Antibody Fv designs against a WYL domain-containing protein from Hyphomicrobiales

Target sequence: MTAERLKRAILDRRCLTAWYRGTERRFALHALGLKADGTPAAFAFQYGGGTTTNLPARGEWRCFDLDQLADIQQNGDRWRTPPNYNLARQTCLAEILLSIPER

Starting Fv: VH: QVQLVQSGAEVKKPGSSVKVSCKASGYSFSDSTLNWVRQAPGQGLEWMGRIVPILDFIDYNGKFKGRVTITADKSTSTAYMELSSLRSEDTAVYYCARQARGNAAFAYWGQGTLVTVSS VL: DIVMTQTPLSLPVTPGEPASISCRSSKSLVDKNGNTLLYWYLQKPGQSPQLLIYQASNRASGVPDRFSGSGSGTDFTLKISRVEAEDVGVYYCAQSLEGQTTFGGGTKVEIK

Predicted starting complex, target first:
Amino acid sequence: MTAERLKRAILDRRCLTAWYRGTERRFALHALGLKADGTPAAFAFQYGGGTTTNLPARGEWRCFDLDQLADIQQNGDRWRTPPNYNLARQTCLAEILLSIPER
Amino acid sequence: QVQLVQSGAEVKKPGSSVKVSCKASGYSFSDSTLNWVRQAPGQGLEWMGRIVPILDFIDYNGKFKGRVTITADKSTSTAYMELSSLRSEDTAVYYCARQARGNAAFAYWGQGTLVTVSS
Amino acid sequence: DIVMTQTPLSLPVTPGEPASISCRSSKSLVDKNGNTLLYWYLQKPGQSPQLLIYQASNRASGVPDRFSGSGSGTDFTLKISRVEAEDVGVYYCAQSLEGQTTFGGGTKVEIK
């Protein structure tokens, strides 16, 4: 269920709302994979919702541990891929298993 | 504590299939990668493939792709490896192994399942 | 495919003396984040493999400090400072770069 929802969001470019570490986040999921320590994670552009720190007005790339995402829903927001999207330079995922293509 | 308990030994004829199970306990099964490794008698370790259950992502050693099917049942915390078109060269002990969170190493291994392929 | 070459294949040892095992990879095992994805396992007689060293140089929980790993890039070493009888078995290095795992051929350590 959760895996299908995440994969569909990437393939169909659907923005998501989910709870993460006590706050609701709105984001565009751009890659799924494994962190260097083997933790399954999502590389996502967060454009709305809360954080443990301040979110810049234009949004910010985040690394979400998948086991910490709850109540994942599509939210109907417009999809965006910021121009600084770069899979080779991101440090969230050591291994990328599914992603939005660059370019 | 983390445990990986595998199904019992099997004797198979050439051309048949075998399905080995690996039941996990003591950790969040869906959040950890599970690997399959085999060892022919007197030989070294050979990686066969892996599954990342939370993502339903499966990756195979190309040597075995086409003959190996790896699956998982998250509701029973059980992974499966099925090897088809068995040959005598497939006689081996088959292990499942969990990648530890924190270091990505194969820190926990099942007890192994001997599969003997003979006429 | 990344090829892992271990030497020696057989290593007879005298208890109390040091031992050293070499592992070489056909390409660098450093990932894009600077982690070295090289691992050492010990398989004692009749047992499943057990983790000794992760990411080239870090001892796994419960592993005695007589075991140490070193190296970078393509050339790696496992050292046992003083071999004990319980250290007999087959030692394997392994790489896990990009999720594919390749084991070295193994080094059998046994008491003379």

The site on the target spans helix residues such as Lys7, Leu66 and Asp67, a strand-and-loop stretch from Leu32 to Pro40, and a second stretch from Leu87 to Leu97. Binder residues are labelled HC (heavy chain) or LC (light chain), and unlabelled residues are the target's. Numbering runs sequentially along each chain. All statements about binding rest on computed assessments of predicted structures, and nothing is measured.

At the start, CDR-H2 lays HC Val52, Ile54, Leu55 and Phe57 against the nonpolar Leu32, Leu34, Pro40, Leu66 and Leu97. HC Arg50 forms a salt bridge with Glu95, while HC Asp31 sits near Asp67. Backbone hydrogen bonds tie CDR-H2 to Lys7 and CDR-H3 to Asp37, and LC Lys32 bonds to the backbone of Leu93. Each design is made from the best one so far, the working design, and compared with it.

HC L55W/D56Y is predicted to be harmful. In CDR-H2, the tryptophan keeps the leucine's contacts with Lys7, Leu32 and Leu66, reaches further to residues including Ala3 and Leu97, and bonds to the Gly33 backbone. The tyrosine, however, loses the aspartate's backbone hydrogen bond to Lys7, and the bond from HC Gly102 to Asp37 also goes. Extra packing may not repay those losses, though the two mutations cannot be judged separately.

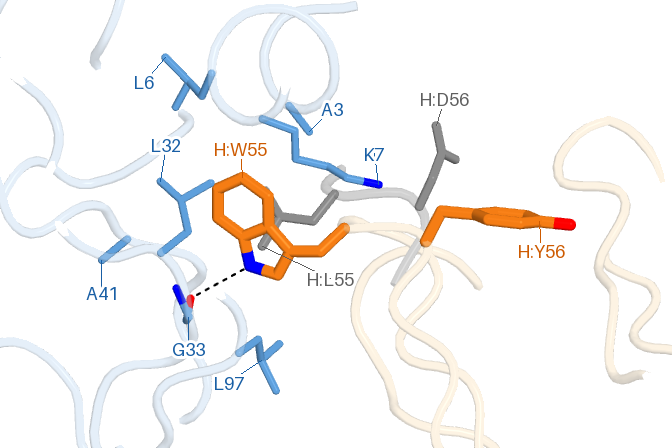
HC L55W/D56Y near Ala3, Lys7, Leu32 and Leu97, with old side chains gray, new ones orange and target residues blue. Each close-up shows one of several predicted models, with close polar atoms joined by dashes; only those that persist from model to model count as bonds in the text.

With HC R50H, predicted affinity falls sharply. The arginine pairs with Glu95, whereas the histidine design cannot be placed reliably on the target. Histidine is shorter and mostly uncharged, so it probably cannot sustain the salt bridge.

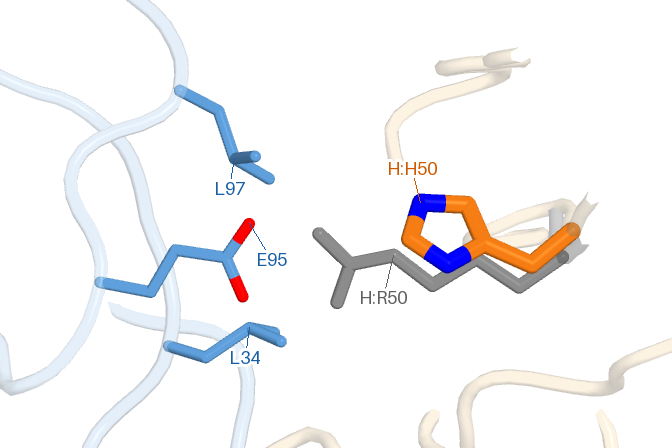
HC R50H with Leu34, Glu95 and Leu97.

HC A104R is predicted to stabilize the complex and becomes the working design. The alanine in CDR-H3 only grazes Ala36 and Asp37, while the arginine is long enough to pack against Asp37. Its positive charge may also suit that acidic neighbor, although no salt bridge appears.

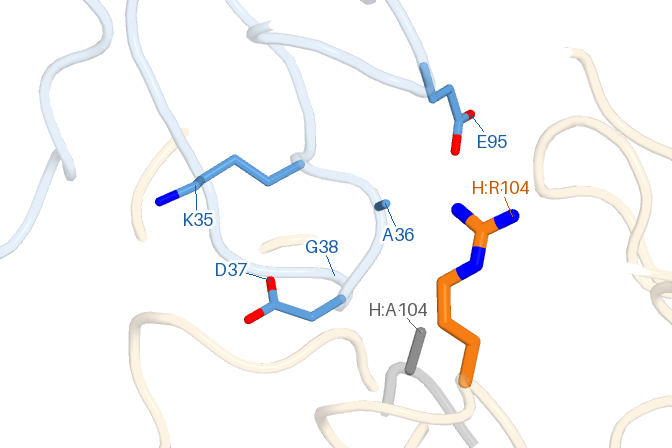
HC A104R beside the target segment from Lys35 to Gly38.

HC D56R underperforms in silico. The backbone hydrogen bond to Lys7 survives, and LC Lys32 gains one to the Leu87 backbone. A likely cost is electrostatic, since a negative side chain near Lys7 becomes a positive one.

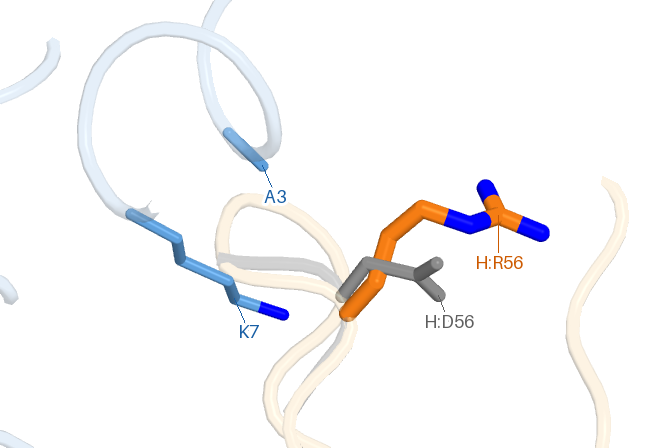
HC D56R with Ala3 and Lys7.

HC V52E is expected to be a much weaker binder. The valine rests lightly by Leu34 and Pro40, and with glutamate the model finds no convincing binding pose. Burying a carboxylate against this nonpolar surface would plausibly be costly.

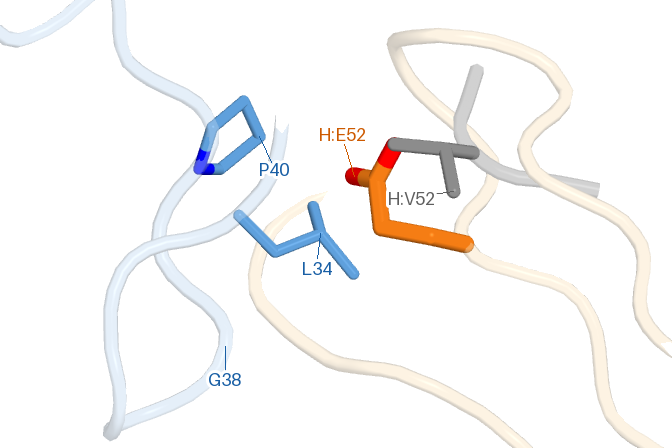
HC V52E with Leu34, Gly38 and Pro40.

HC R50Y/R104W is predicted to destabilize the complex greatly. The tyrosine merely brushes Leu34, leaving no salt bridge to Glu95. The tryptophan still packs on Asp37 and adds Gly38 and a bond to the Ala36 backbone, but the Fv shifts and HC Asp56 lets go of Lys7. The missing salt bridge is a reasonable suspect, though the tryptophan's share is unknown.

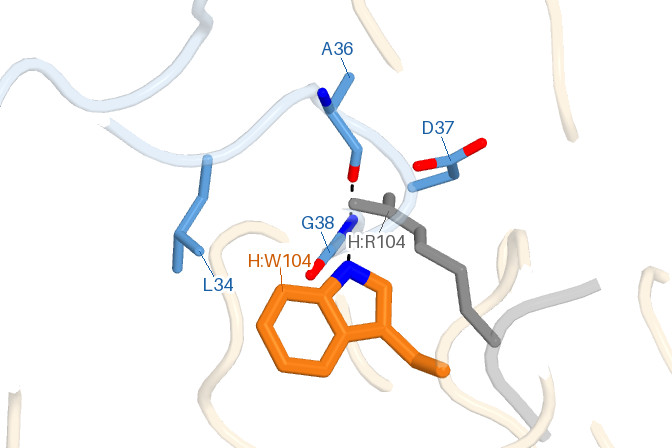
HC R104W with Leu34, Ala36, Asp37 and Gly38, the old binder laid onto the new pose.

Predicted affinity falls steeply with HC R50H/F57G. The pair removes both the salt bridge to Glu95 and the ring that covers Leu97, and no dependable pose emerges. HC R50H has that effect alone, so this design says little about the glycine.

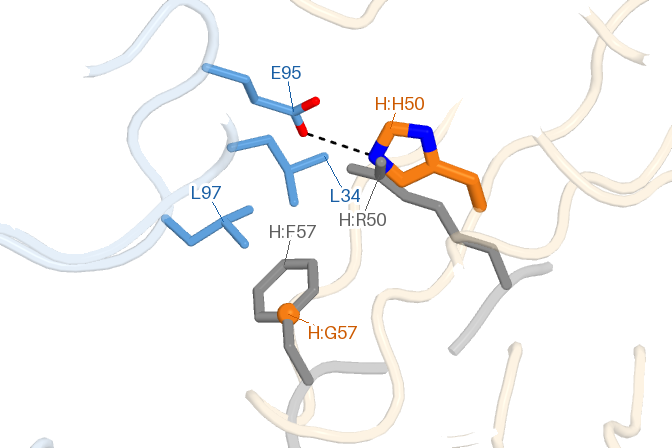
HC R50H/F57G with Leu34, Glu95 and Leu97.

HC N103H/LC N33L outperforms in silico and is carried forward. HC position 103 has no lasting target contact with either side chain. In CDR-L1, an asparagine that skims Ala36 and Ala94 gives way to a leucine that packs on Thr91 and Ala94, and LC Lys32 moves its hydrogen bond from the Leu93 backbone to that of Leu87. The new nonpolar packing is the more evident explanation, but neither mutation is tried alone.

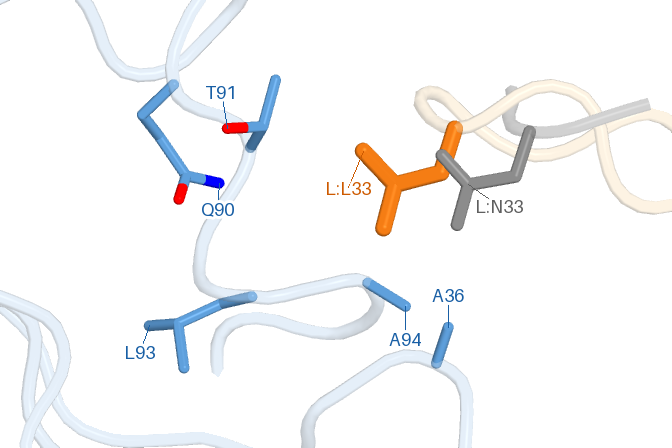
LC N33L with Ala36, Thr91 and Ala94.

HC D31Y is predicted to be harmless, with no real gain, and is not kept. In CDR-H1, tyrosine removes the negative charge near Asp67 and extends packing from Pro40 to Leu66 and Asp67. HC Ile54 meanwhile loses contact with Leu66, so the changes may cancel.

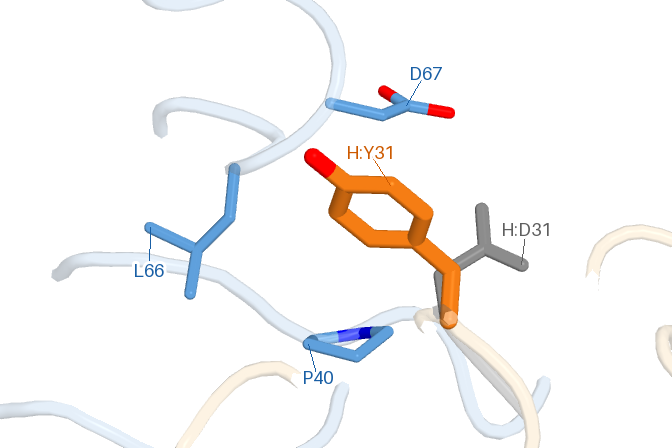
HC D31Y with Pro40, Leu66 and Asp67.

HC D56G is expected to be a weaker binder. Glycine loses the backbone hydrogen bond and hardly meets Lys7. Together with the arginine result, this suggests that the aspartate helps through its charge and perhaps by steadying the loop.

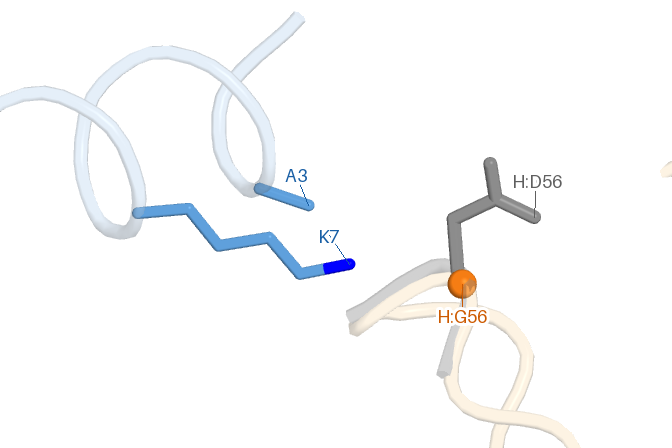
HC D56G with Ala3 and Lys7.

HC D31P/V52A is predicted to destabilize the complex. The proline packs on Asp67 instead of Pro40, and the alanine retains only a faint contact with Leu34. HC Leu55 and Phe57 gain packing, but the backbone bonds from HC Asp56 to Lys7 and HC Gly102 to Asp37 disappear, as does the contact of HC Arg104 with Ala36. Either mutation could be unsettling the loops.

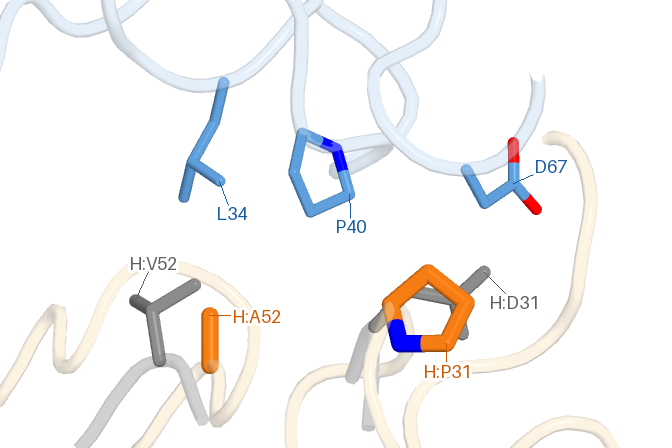
HC D31P/V52A with Leu34, Pro40 and Asp67.

HC G102W underperforms by a wide margin in silico. The main-chain hydrogen bond to Asp37 is there before and after, so the contacts do not explain the drop. CDR-H3 may need glycine's small size or backbone freedom here.

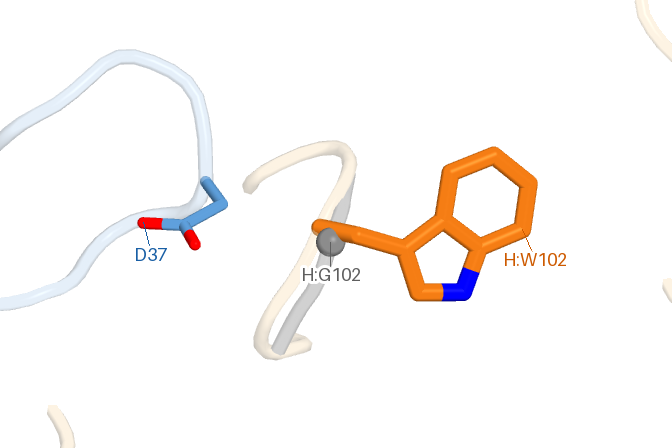
HC G102W beside Asp37.

With HC D31Q, predicted affinity is essentially unchanged, and the aspartate stays. Glutamine replaces the like-charge pairing with a hydrogen bond and packing to Asp67, but no longer packs on Pro40. As with tyrosine, removing the charge brings no net benefit, suggesting that any repulsion is mild.

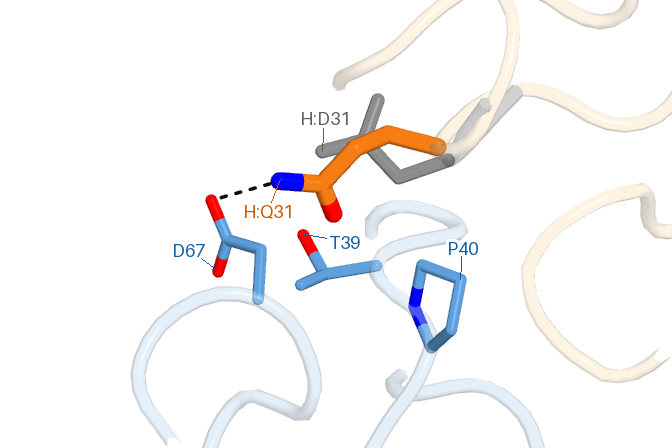
HC D31Q with Thr39, Pro40 and Asp67.

LC K32H is predicted to be helpful and joins the working design. The lysine in CDR-L1 bonds to the Leu87 backbone. Histidine instead bonds to the backbones of Gln90 and Leu93 and to the Gln90 side chain, and packs on Ala94. A compact ring able to donate and accept hydrogen bonds seems to fit this loop better than a long, flexible amine.

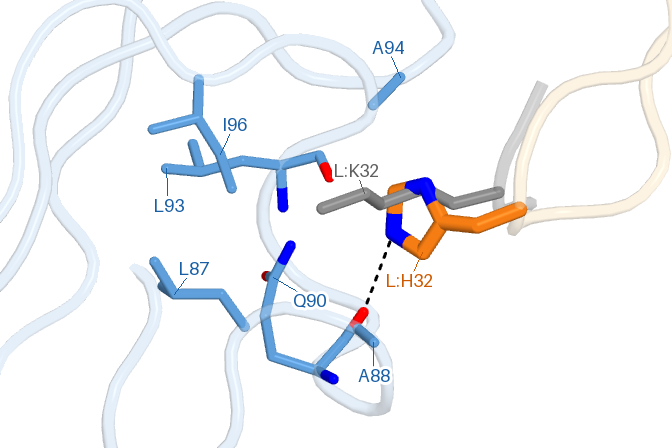
LC K32H with Leu87, Gln90, Leu93 and Ala94.

HC V52L performs about equally in silico and is not adopted. Valine lightly touches Leu34, Pro40 and Leu97, while leucine packs properly on Pro40. The position appears to accept a slightly larger aliphatic group without profiting from it.

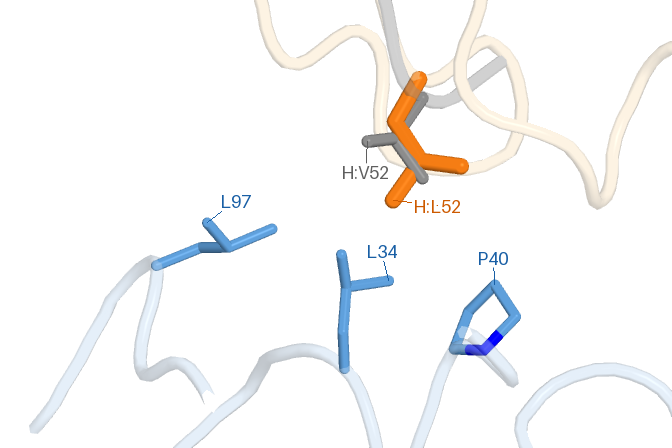
HC V52L with Leu34, Pro40 and Leu97.

LC N35I is predicted to be neutral, so the asparagine remains. Both side chains only graze Ala36 from CDR-L1, which probably leaves little for a nonpolar group to gain. A backbone hydrogen bond from LC Gly99 to Glu95 is lost with no evident net cost.

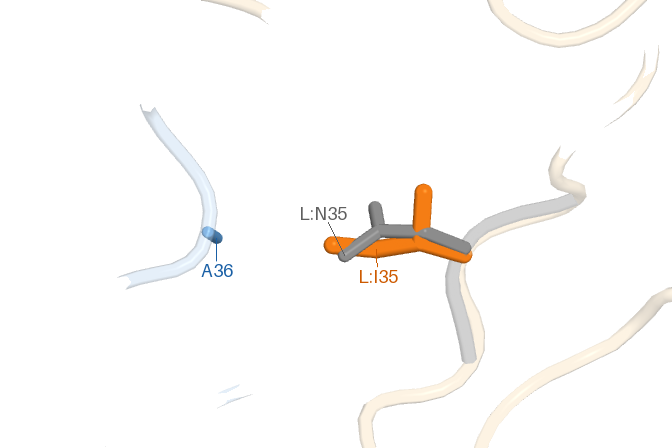
LC N35I beside Ala36.

The best design overall carries HC N103H/A104R and LC K32H/N33L. It is expected to be a much stronger binder than the starting Fv, and its interface is modelled with confidence.

Final Fv: VH: QVQLVQSGAEVKKPGSSVKVSCKASGYSFSDSTLNWVRQAPGQGLEWMGRIVPILDFIDYNGKFKGRVTITADKSTSTAYMELSSLRSEDTAVYYCARQARGHRAFAYWGQGTLVTVSS VL: DIVMTQTPLSLPVTPGEPASISCRSSKSLVDHLGNTLLYWYLQKPGQSPQLLIYQASNRASGVPDRFSGSGSGTDFTLKISRVEAEDVGVYYCAQSLEGQTTFGGGTKVEIK

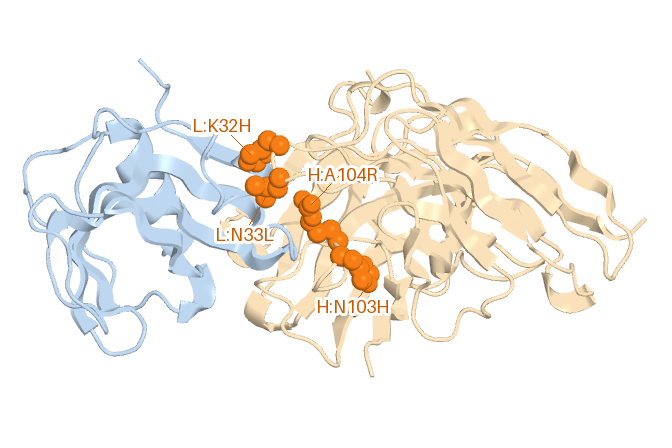
The final complex, with the target pale blue, the binder pale orange and side chains that differ from the start as orange spheres.

Against this target, the predictions favor arginine at HC 50 to pair with Glu95, aspartate at HC 56 near Lys7, and glycine at HC 102 against Asp37. They favor valine or leucine at HC 52, within a nonpolar CDR-H2 face where HC Ile54, Leu55 and Phe57 cover Pro40, Leu32, Leu66 and Leu97. The predicted gains come from filling out the contacts around this core: arginine at HC 104, which in the final model engages Ala36 and Gly38, histidine at LC 32 for the Gln90 to Ala94 stretch, and probably leucine at LC 33 over Thr91 and Ala94. HC 31 tolerates tyrosine or glutamine, and LC 35 isoleucine, without benefit. The changes to avoid are losing the Glu95 salt bridge, putting an acidic group at HC 52, removing or reversing the charge at HC 56, and adding bulk at HC 102.